The target is a bacterial KTSC domain-containing protein.

Target sequence: MEPYQNVNGNSGIAGYEIGDTCIEVEFADTGRVYCYSYKSAGRENVEEMKRLAAQGHGLNSFINRRVKYLYEK

Starting antibody Fv, numbered sequentially along each chain: VH: QVQLVESGGGVVRPGRSLRLSCAASGFTFSKFHMNWVRQAPGKGLEWVAYITRGLGRKYYRDSVKGRFTISRDDSKNTLYLQMNSLRTEDTAVYYCARGGDTRTVGSPANGTMGVWGLGTTVTVSS VL: DIVMTQSPLSLSVTPGEPASISCRSSQSLLEEFGDTLLDWYLQKPGHSPQLLIYLASNRASGVPDRFSGSGSGTEYTLKISRVEAEDVGVYYCMQSVKNPLTFGQGTKLEIK

Modelled complex:
């Protein structure tokens, strides 16, 4: 689990973990972790999430706009 | 077999310290959030703290903030609770409890406590 | 803090009869990602708590099908279709939507 840089200082994301076909995202307020995979969220979305996670901003906004409920259940 | 075993409880005067340990076995300890939950004699359950998998972020009930510190050592499969400035109202059985892992199909939530230890008793009396 | 209120606080049931326990929360337990984070636990006399129901209605592994959970929003119910002697103990609901995690006061189930 890597800390999310949060370059703007106001993101609700604490951390992430990049896998081959997935990304796990930890949220700061409760520590809950959600898994977004190629199967659940699609390859393009998961790859963009990996890029935004490494970049340190925009990940929470992307989740809310594109993939909010597309985590693995 | 999945198991949690607490230790380190005892009888102490107010203002003193104790350190609780919880030894985990039978599962990949580092994959799970871990909790302390307490129960005063004849009373209900009260959540005390949890620590996240991975980053080890720590969350406490207000009445213990600044006095208690939760920690984990994933290399030893052990959860800890350092309890400083103990008060008589901290008297309870303290349970270690395993939270959920990453949200997946059919899995409990991270806050769901599916495995519990036997408890260790802390008595704070003057 | 989300306050969890159970009723009744005590009940006495003839073996083989149904039992029902209510849990009310001071706020909705539906979290922003679409799950209802309400669990039920049983603490048998002299034992640690054990998970019975998670996500309001899912039985934990090894829990008999005579136990069922239902509800949404702020009102939840645990039902036991036919009470057995081994069901004696204290039942707790718990929410994990917001910190601090909070339990109901408990409902003591006894056999008549």
């Amino acid at each position: 689990m890597e800390p999310y840089q949060n370059v703007n200082g106001n993101s609700g994301i604490a951390g992430y973990e990049i896998g081959d076909t997935c990304i796990e995202v930890e949220f700061a307020d409760t520590g809950r972790v959600y898994c977004y995979s190629y199967k659940s969220a699609g390859r393009e979305n998961v790859e963009e999430m990996k890029r935004l996670a490494a970049q340190g901003h925009g990940l929470n906004s992307f989740i809310n706009r594109r993939v909010k409920y597309l985590y693995e259940k | 077999q999945v198991q949690l075993v607490e230790s380190g409880g005892g009888v102490v005067r107010p203002g003193r310290s104790l350190r609780l340990s919880c030894a985990a076995s039978g599962f990949t300890f580092s994959k799970f959030h871990m909790n302390w939950v307490r129960q005063a004699p004849g009373k209900g359950l009260e959540w005390v703290a949890y620590i996240t998998r991975g980053l080890g972020r720590k969350y406490y009930r207000d009445s213990v903030k600044g006095r208690f510190t939760i920690s984990r050592d994933d290399s030893k499969n052990t959860l800890y609770l350092q309890m400083n400035s103990l008060r008589t109202e901290d008297t309870a059985v303290y349970y270690c409890a395993r939270g959920g892992d990453t949200r997946t199909v059919g899995s409990p939530a991270n806050g769901t406590m599916g495995v519990w230890g036997l408890g260790t008793t802390v008595t704070v009396s003057s | 803090d989300i306050v969890m209120t159970q009723s009744p606080l005590s009940l006495s049931v003839t073996p083989g009869e149904p039992a029902s326990i209510s849990c009310r929360s001071s706020q909705s337990l539906l979290e922003e990602f679409g799950d209802t984070l309400l669990d039920w636990y049983l603490q048998k006399p002299g034992h640690s708590p054990q998970l019975l129901i998670y996500l309001a209605s899912n039985r934990a592994s090894g829990v008999p099908d005579r136990f069922s959970g239902s509800g949404s929003g702020t009102e939840y119910t645990l039902k036991i279709s036919r009470v057995e002697a081994e069901d004696v103990g204290v039942y707790y609901c718990m929410q994990s939507v917001k910190n601090p995690l909070t339990f109901g006061q408990g409902t003591k189930l006894e056999i008549k």

Every structure and binding outcome here is a computer prediction, not a measurement.

## Trial 1: Heavy-chain 110

Heavy-chain N110→Q would impair recognition of the target. True? Not true; predicted recognition stays about steady, and the starting design remains the current lead. In CDR-H3, asparagine rests against target R32 and hydrogen-bonds to the backbone of target V33. Glutamine, one carbon longer, keeps the first contact and loses the second at little apparent cost.

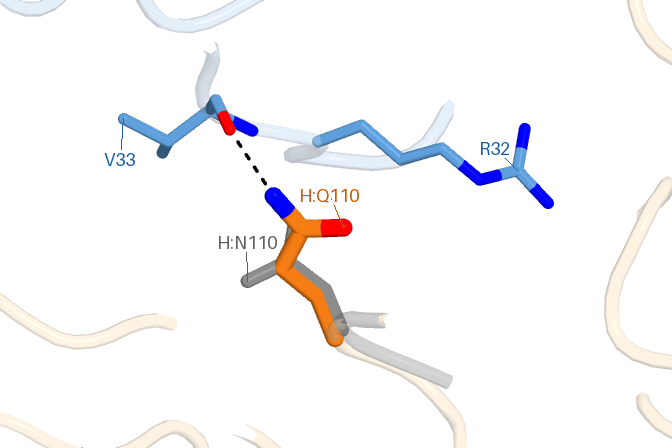
Heavy-chain N110→Q, with the old side chain gray, the new one orange, and target R32 and V33 blue. Each close-up shows one of several predicted models, with close polar atoms joined by dashes; the text goes by what most predictions agree on, which may be fewer bonds.

## Trial 2: Light-chain 31 and 96

Do light-chain E31→Y and S96→N bring about stronger binding than that of the current lead? No, predicted binding weakens. In the lead, light-chain E31 hydrogen-bonds to target Y34, and light-chain S96 grazes target R32. Both replacements are larger, but the variant cannot be placed reliably on the target, so its contacts offer no explanation.

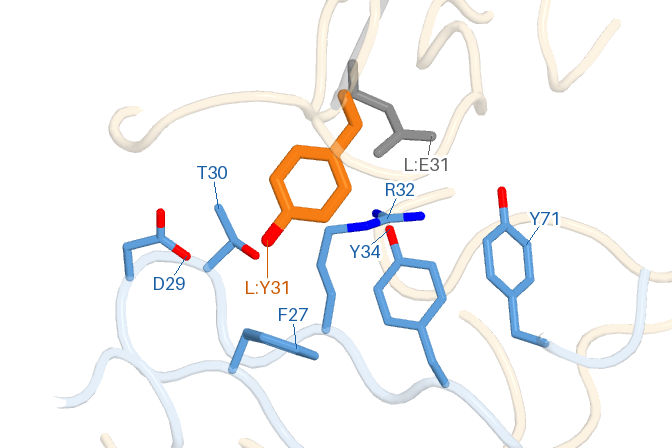
Light-chain E31→Y with nearby target residues, including R32, Y34 and Y71.

## Trial 3: Light-chain 35

Is the light-chain D35→L variant worse at binding than the current lead? No, it is predicted to be far better, and it becomes the lead. In CDR-L1, aspartate hydrogen-bonds to target Y71, whereas leucine packs against it. Heavy-chain P108 also comes to rest on that tyrosine. Burying a charge is costly, so a nonpolar side chain probably suits this aromatic neighbour better, even at the price of a hydrogen bond.

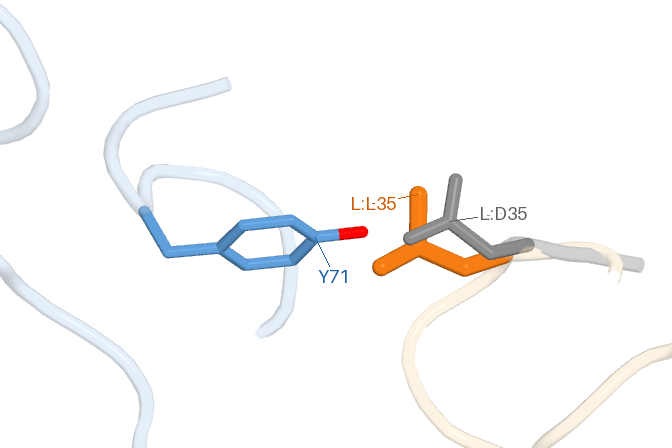
Light-chain D35→L beside target Y71.

## Trial 4: Light-chain 31

Is the light-chain E31→V variant a stronger binder? No, it is predicted to be far weaker. Valine leans on target R32 but cannot make glutamate's hydrogen bond to target Y34. Next door, light-chain E32 switches its salt bridge from target K68 to R32. This patch seems to want an acidic partner, so the trade of charge for packing does not transfer from light-chain position 35.

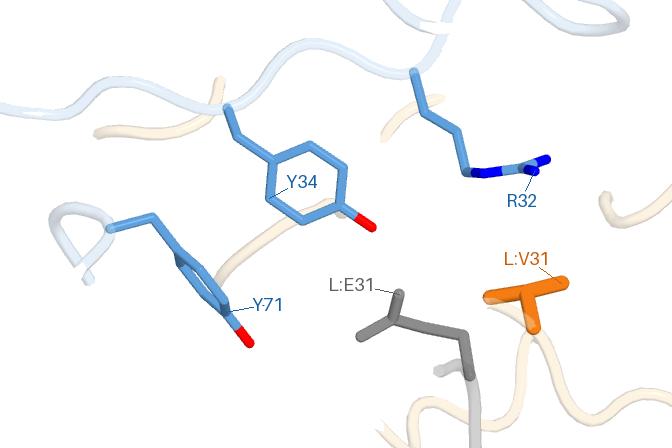
Light-chain E31→V with target R32, Y34 and Y71.

## Trial 5: Heavy-chain 55, light-chain 33

Heavy-chain L55→D with light-chain F33→L would impair recognition. True? True, predicted recognition is badly impaired. In the lead, heavy-chain L55 lies against target M1, P3 and A14, while light-chain F33 nestles among target F27, Y34, K68 and Y71. A charge in the first patch or a missing ring in the second could hurt, but the variant yields no trustworthy structure to check either idea.

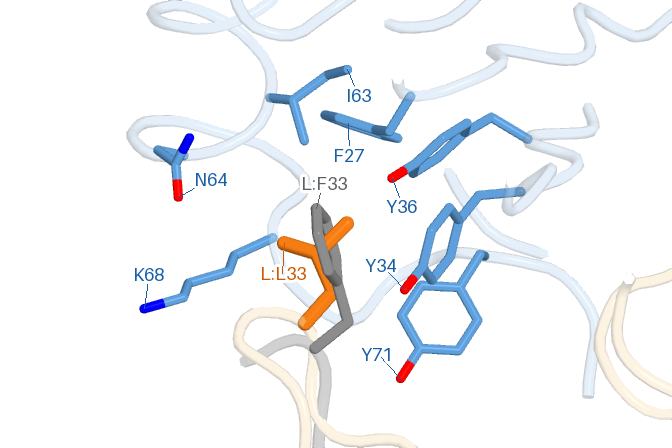
Light-chain F33→L among target residues including F27, Y34, K68 and Y71.

## Trial 6: Heavy-chain 55 and 59, light-chain 33

Do heavy-chain L55→F and Y59→F, with light-chain F33→M, bring about stronger binding? No, modelled binding weakens. Heavy-chain F55 still covers the target's N-terminus but leaves target A14. Heavy-chain F59, lacking a hydroxyl, loses the hydrogen bond to the backbone of target A28. Light-chain M33 keeps most of the ring's contacts but misses target F27. Any of these losses could contribute.

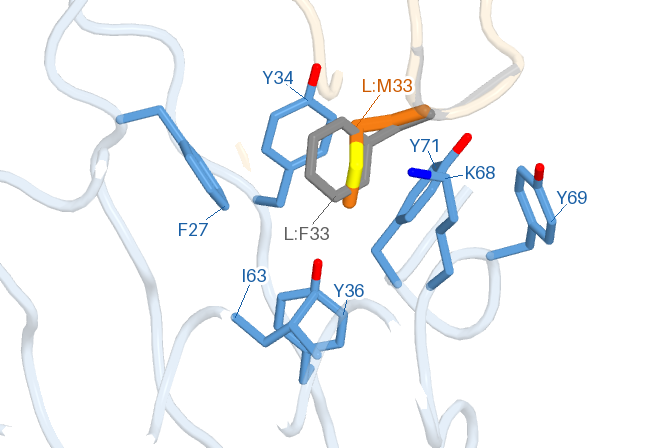
Light-chain F33→M with surrounding target residues, including F27, Y34, K68 and Y71.

## Trial 7: Heavy-chain 53 to 55

Is the variant with heavy-chain R53→N, G54→V and L55→R worse at binding than the current lead? Yes, far worse in the prediction. In this stretch of CDR-H2, the short, neutral asparagine gives up salt bridges to target E17 and E24. Valine adds packing against target M1 and E26. The new arginine touches target P3 and hydrogen-bonds to the backbone of target A14, but drops leucine's contact with target M1. The lost charge pairs are one plausible cause, though no substitution is isolated.

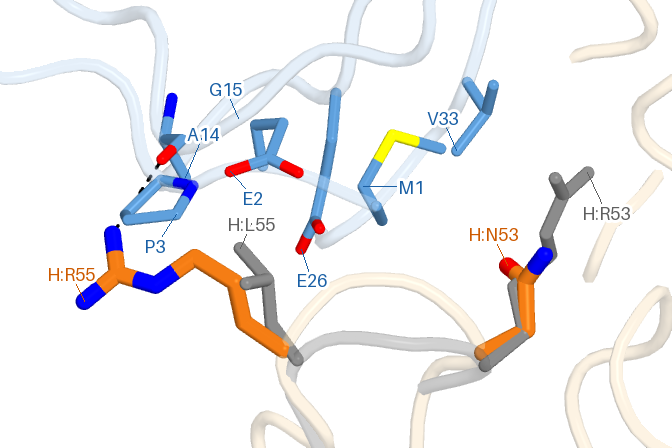
Heavy-chain L55→R and R53→N with target residues including M1, P3, A14 and E26.

## Trial 8: Heavy-chain 108, light-chain 32

Is the variant with heavy-chain P108→T and light-chain E32→K a stronger binder? No, it is expected to bind about as well, and the lead stands. Threonine preserves proline's packing against target Y34 and Y71 and adds a backbone-to-backbone hydrogen bond with target V33. Lysine reverses a charge and forfeits the salt bridge to target K68. The gain and loss may cancel, or both may be small.

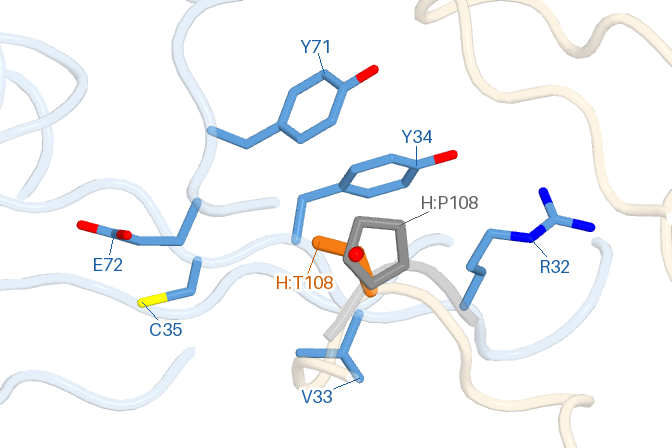
Heavy-chain P108→T near target residues including V33, Y34 and Y71.

## Trial 9: Heavy-chain 108 and 110

Heavy-chain P108→G with N110→Q would impair recognition. True? Not true; predicted recognition improves, and both substitutions join the lead. Glycine gives up proline's contacts with target Y34 and Y71 but pairs its backbone with that of target V33. Heavy-chain S107 now packs against both tyrosines and hydrogen-bonds to the backbone of target E72. Glutamine this time keeps the bond to target V33 and adds packing against target R32 and V33.

Glycine is flexible and has the backbone NH that proline lacks, which may let CDR-H3 settle along the target strand. Glutamine alone changes little in trial 1, but it could contribute in this altered loop.

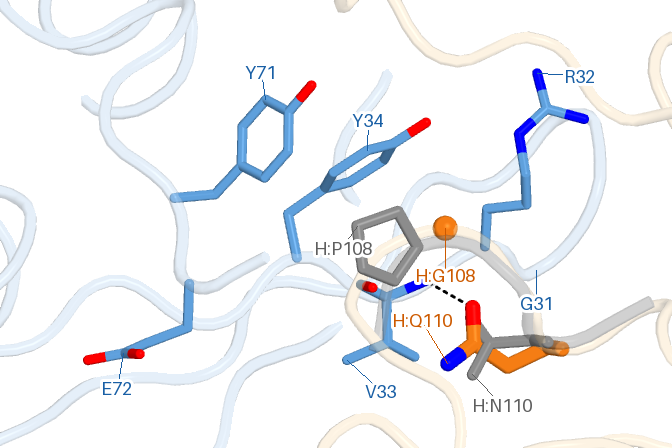
Heavy-chain P108→G and N110→Q with target residues including R32, V33, Y34 and Y71.

## Trial 10: Heavy-chain 53, 100 and 111

Do heavy-chain R53→Y, G100→I and G111→L bring about stronger binding than that of the current lead? Yes, stronger binding is predicted, and all three are carried forward. Tyrosine replaces the salt bridges to target E17 and E24 with a hydrogen bond to E24 and packing against target M1 and V33, apparently suiting a partly polar, partly nonpolar surface. Neither glycine has a lasting target contact. Nor does heavy-chain I100, and heavy-chain L111 only brushes target T30 and R32. They might shape the loop, so the credit stays with the group.

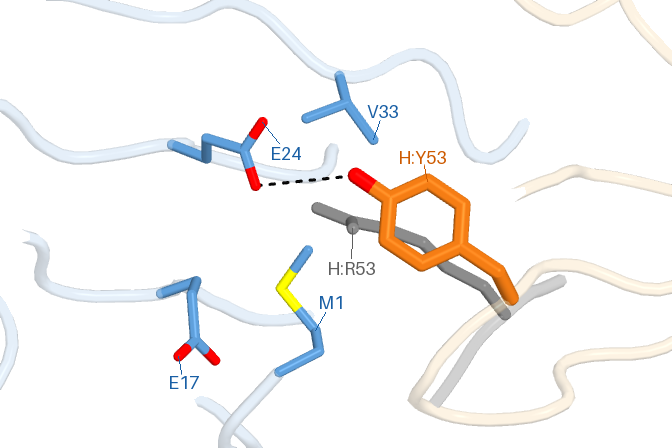
Heavy-chain R53→Y with target M1, E17, E24 and V33.

## Trial 11: Heavy-chain 107 and 110

Is the variant with heavy-chain S107→L and Q110→W worse at binding than the current lead? Yes, it is computed to be much worse. Serine hydrogen-bonds to the target backbone at C35 and E72, whereas leucine only rests on target K73. Tryptophan lies against target R32 and Y34 but loses glutamine's bond to target V33, and heavy-chain G108 loses its own bond there. The added bulk probably pries the loop from the strand.

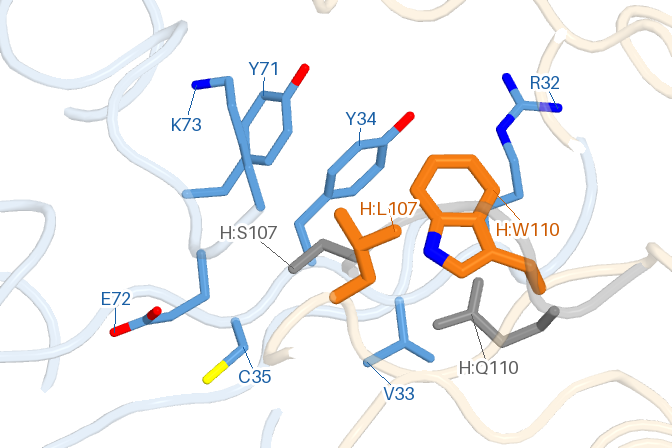
Heavy-chain S107→L and Q110→W with target residues including V33, C35, E72 and K73.

## Trial 12: Heavy-chain 107, light-chain 33

Is the variant with heavy-chain S107→N and light-chain F33→I a stronger binder? No, it is predicted to be weaker. Asparagine retains the hydrogen bond to target C35 but loses serine's contacts with target Y71 and E72. Isoleucine no longer meets target F27, and light-chain E32 loses its salt bridge to target K68. Either substitution may spoil a close fit.

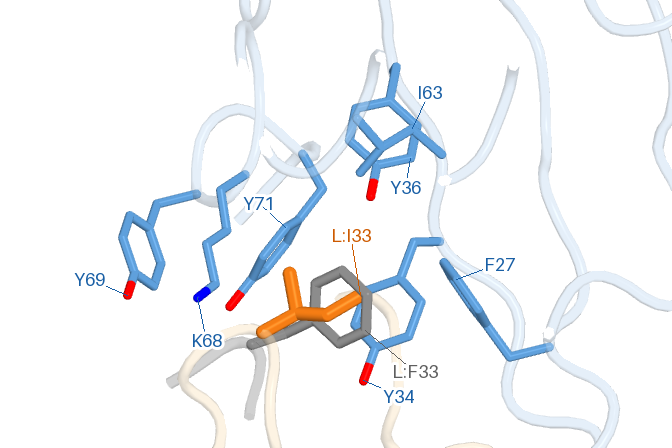
Light-chain F33→I among target residues including F27, Y34, K68 and Y71.

## Trial 13: Light-chain 37

Light-chain L37→M would impair recognition. True? Not true; modelled recognition holds about level, and the lead keeps leucine. Both side chains are nonpolar and similar in size, and both lie against target R32. Light-chain E31 exchanges its salt bridge with that arginine for packing, with no evident net penalty.

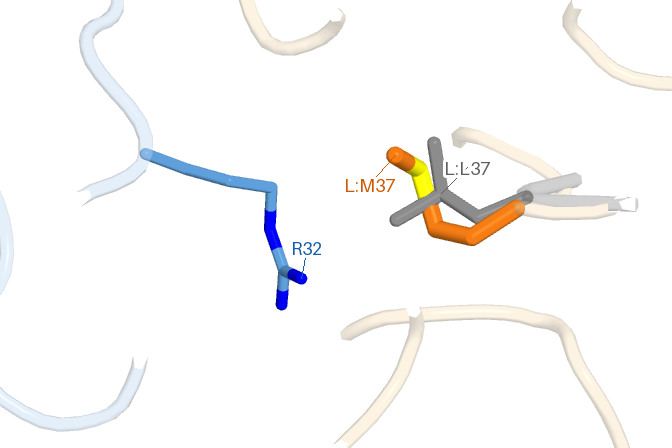
Light-chain L37→M beside target R32.

## Trial 14: Heavy-chain 50 and 105

Do heavy-chain Y50→N and V105→I bring about stronger binding? No, predicted binding weakens. Tyrosine presses against target T30 and hydrogen-bonds to its backbone, while the shorter asparagine hardly reaches it. Heavy-chain Y53 also loses contact with target V33. Valine and isoleucine both merely skim target K73, making the missing tyrosine the likelier cause, though it is not tested alone.

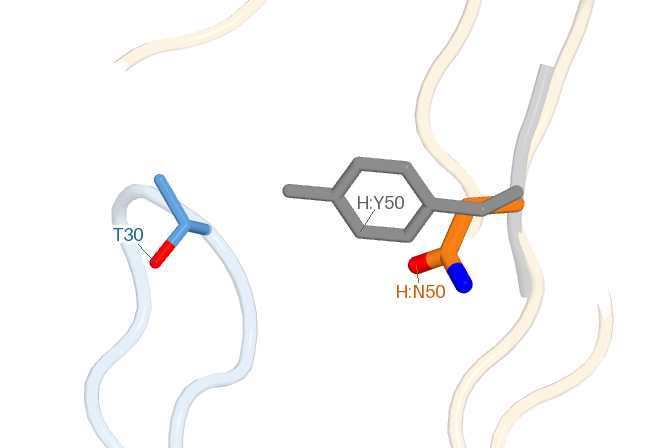
Heavy-chain Y50→N beside target T30.

## Trial 15: Heavy-chain 59 and 108, light-chain 33

Is the variant with heavy-chain Y59→Q and G108→N, plus light-chain F33→Q, worse at binding than the current lead? Yes, it is predicted to be far worse. Heavy-chain Q59 loses tyrosine's hold on target A28 and T30. Heavy-chain N108 still bonds to target V33, though no longer backbone to backbone, and heavy-chain S107 loses contacts with target Y34 and C35. Light-chain Q33 leaves target K68 and places a polar amide among aromatic rings. The damage may be spread across all three sites.

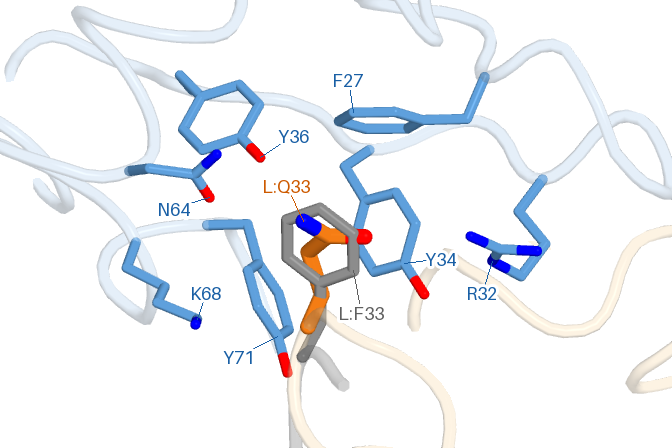
Light-chain F33→Q with target residues including F27, Y34, K68 and Y71.

## Trial 16: Heavy-chain 54 and 57

Is the variant with heavy-chain G54→V and R57→K a stronger binder? No, it is expected to be far weaker. Glycine scarcely meets target M1, while valine packs against both M1 and E26. Lysine keeps arginine's contact with target A14 but loses target A28. These modest changes do not explain so large a drop. Since trial 7 shares this valine, the loop may need glycine's backbone freedom.

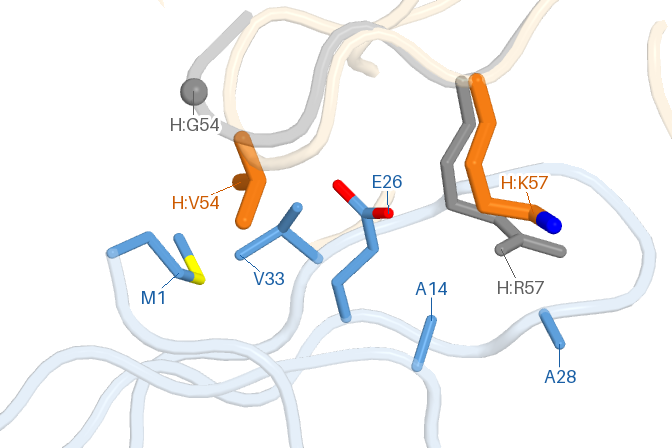
Heavy-chain R57→K and G54→V with target M1, A14, E26, A28 and V33.

## What the target wants

The best design overall comes from trial 10 and is predicted to bind far better than the start, with a confidently modelled interface. It carries light-chain D35→L and heavy-chain R53→Y, G100→I, P108→G, N110→Q and G111→L.

Its sequence: VH: QVQLVESGGGVVRPGRSLRLSCAASGFTFSKFHMNWVRQAPGKGLEWVAYITYGLGRKYYRDSVKGRFTISRDDSKNTLYLQMNSLRTEDTAVYYCARGIDTRTVGSGAQLTMGVWGLGTTVTVSS VL: DIVMTQSPLSLSVTPGEPASISCRSSQSLLEEFGLTLLDWYLQKPGHSPQLLIYLASNRASGVPDRFSGSGSGTEYTLKISRVEAEDVGVYYCMQSVKNPLTFGQGTKLEIK

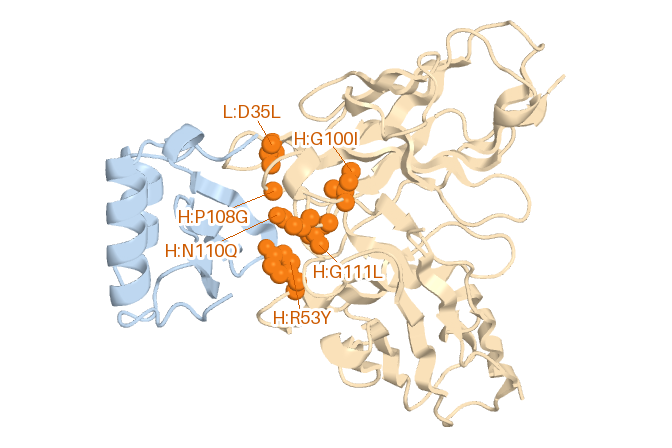
The whole final complex, with the target pale blue, the binder pale orange, and side chains that differ from the start as orange spheres.

In the light chain, single substitutions give the clearest guidance: the predictions favor nonpolar leucine at 35 against target Y71, and glutamate at 31 beside target R32 and Y34. Position 37 accepts leucine or methionine. Phenylalanine appears to suit position 33, among target F27, Y34 and Y71, since every replacement fares worse, though always alongside other substitutions.

In the heavy chain, where the evidence comes mostly from combinations, the predictions favor a CDR-H3 that hydrogen-bonds to the target backbone at V33, C35 and E72, using a small serine at 107, glycine at 108 and glutamine at 110. In CDR-H2 they favor tyrosines that both pack and hydrogen-bond, at 50 and 59 along the target's A28 to T30 loop and at 53 beside target E24. They also favor keeping heavy-chain G54, L55 and R57, with the leucine covering target M1, P3 and A14.

They argue against bulk at heavy-chain 107 and 110, valine at heavy-chain 54 or light-chain 31, aspartate at light-chain 35, and trading the interface's aromatic rings for smaller polar side chains.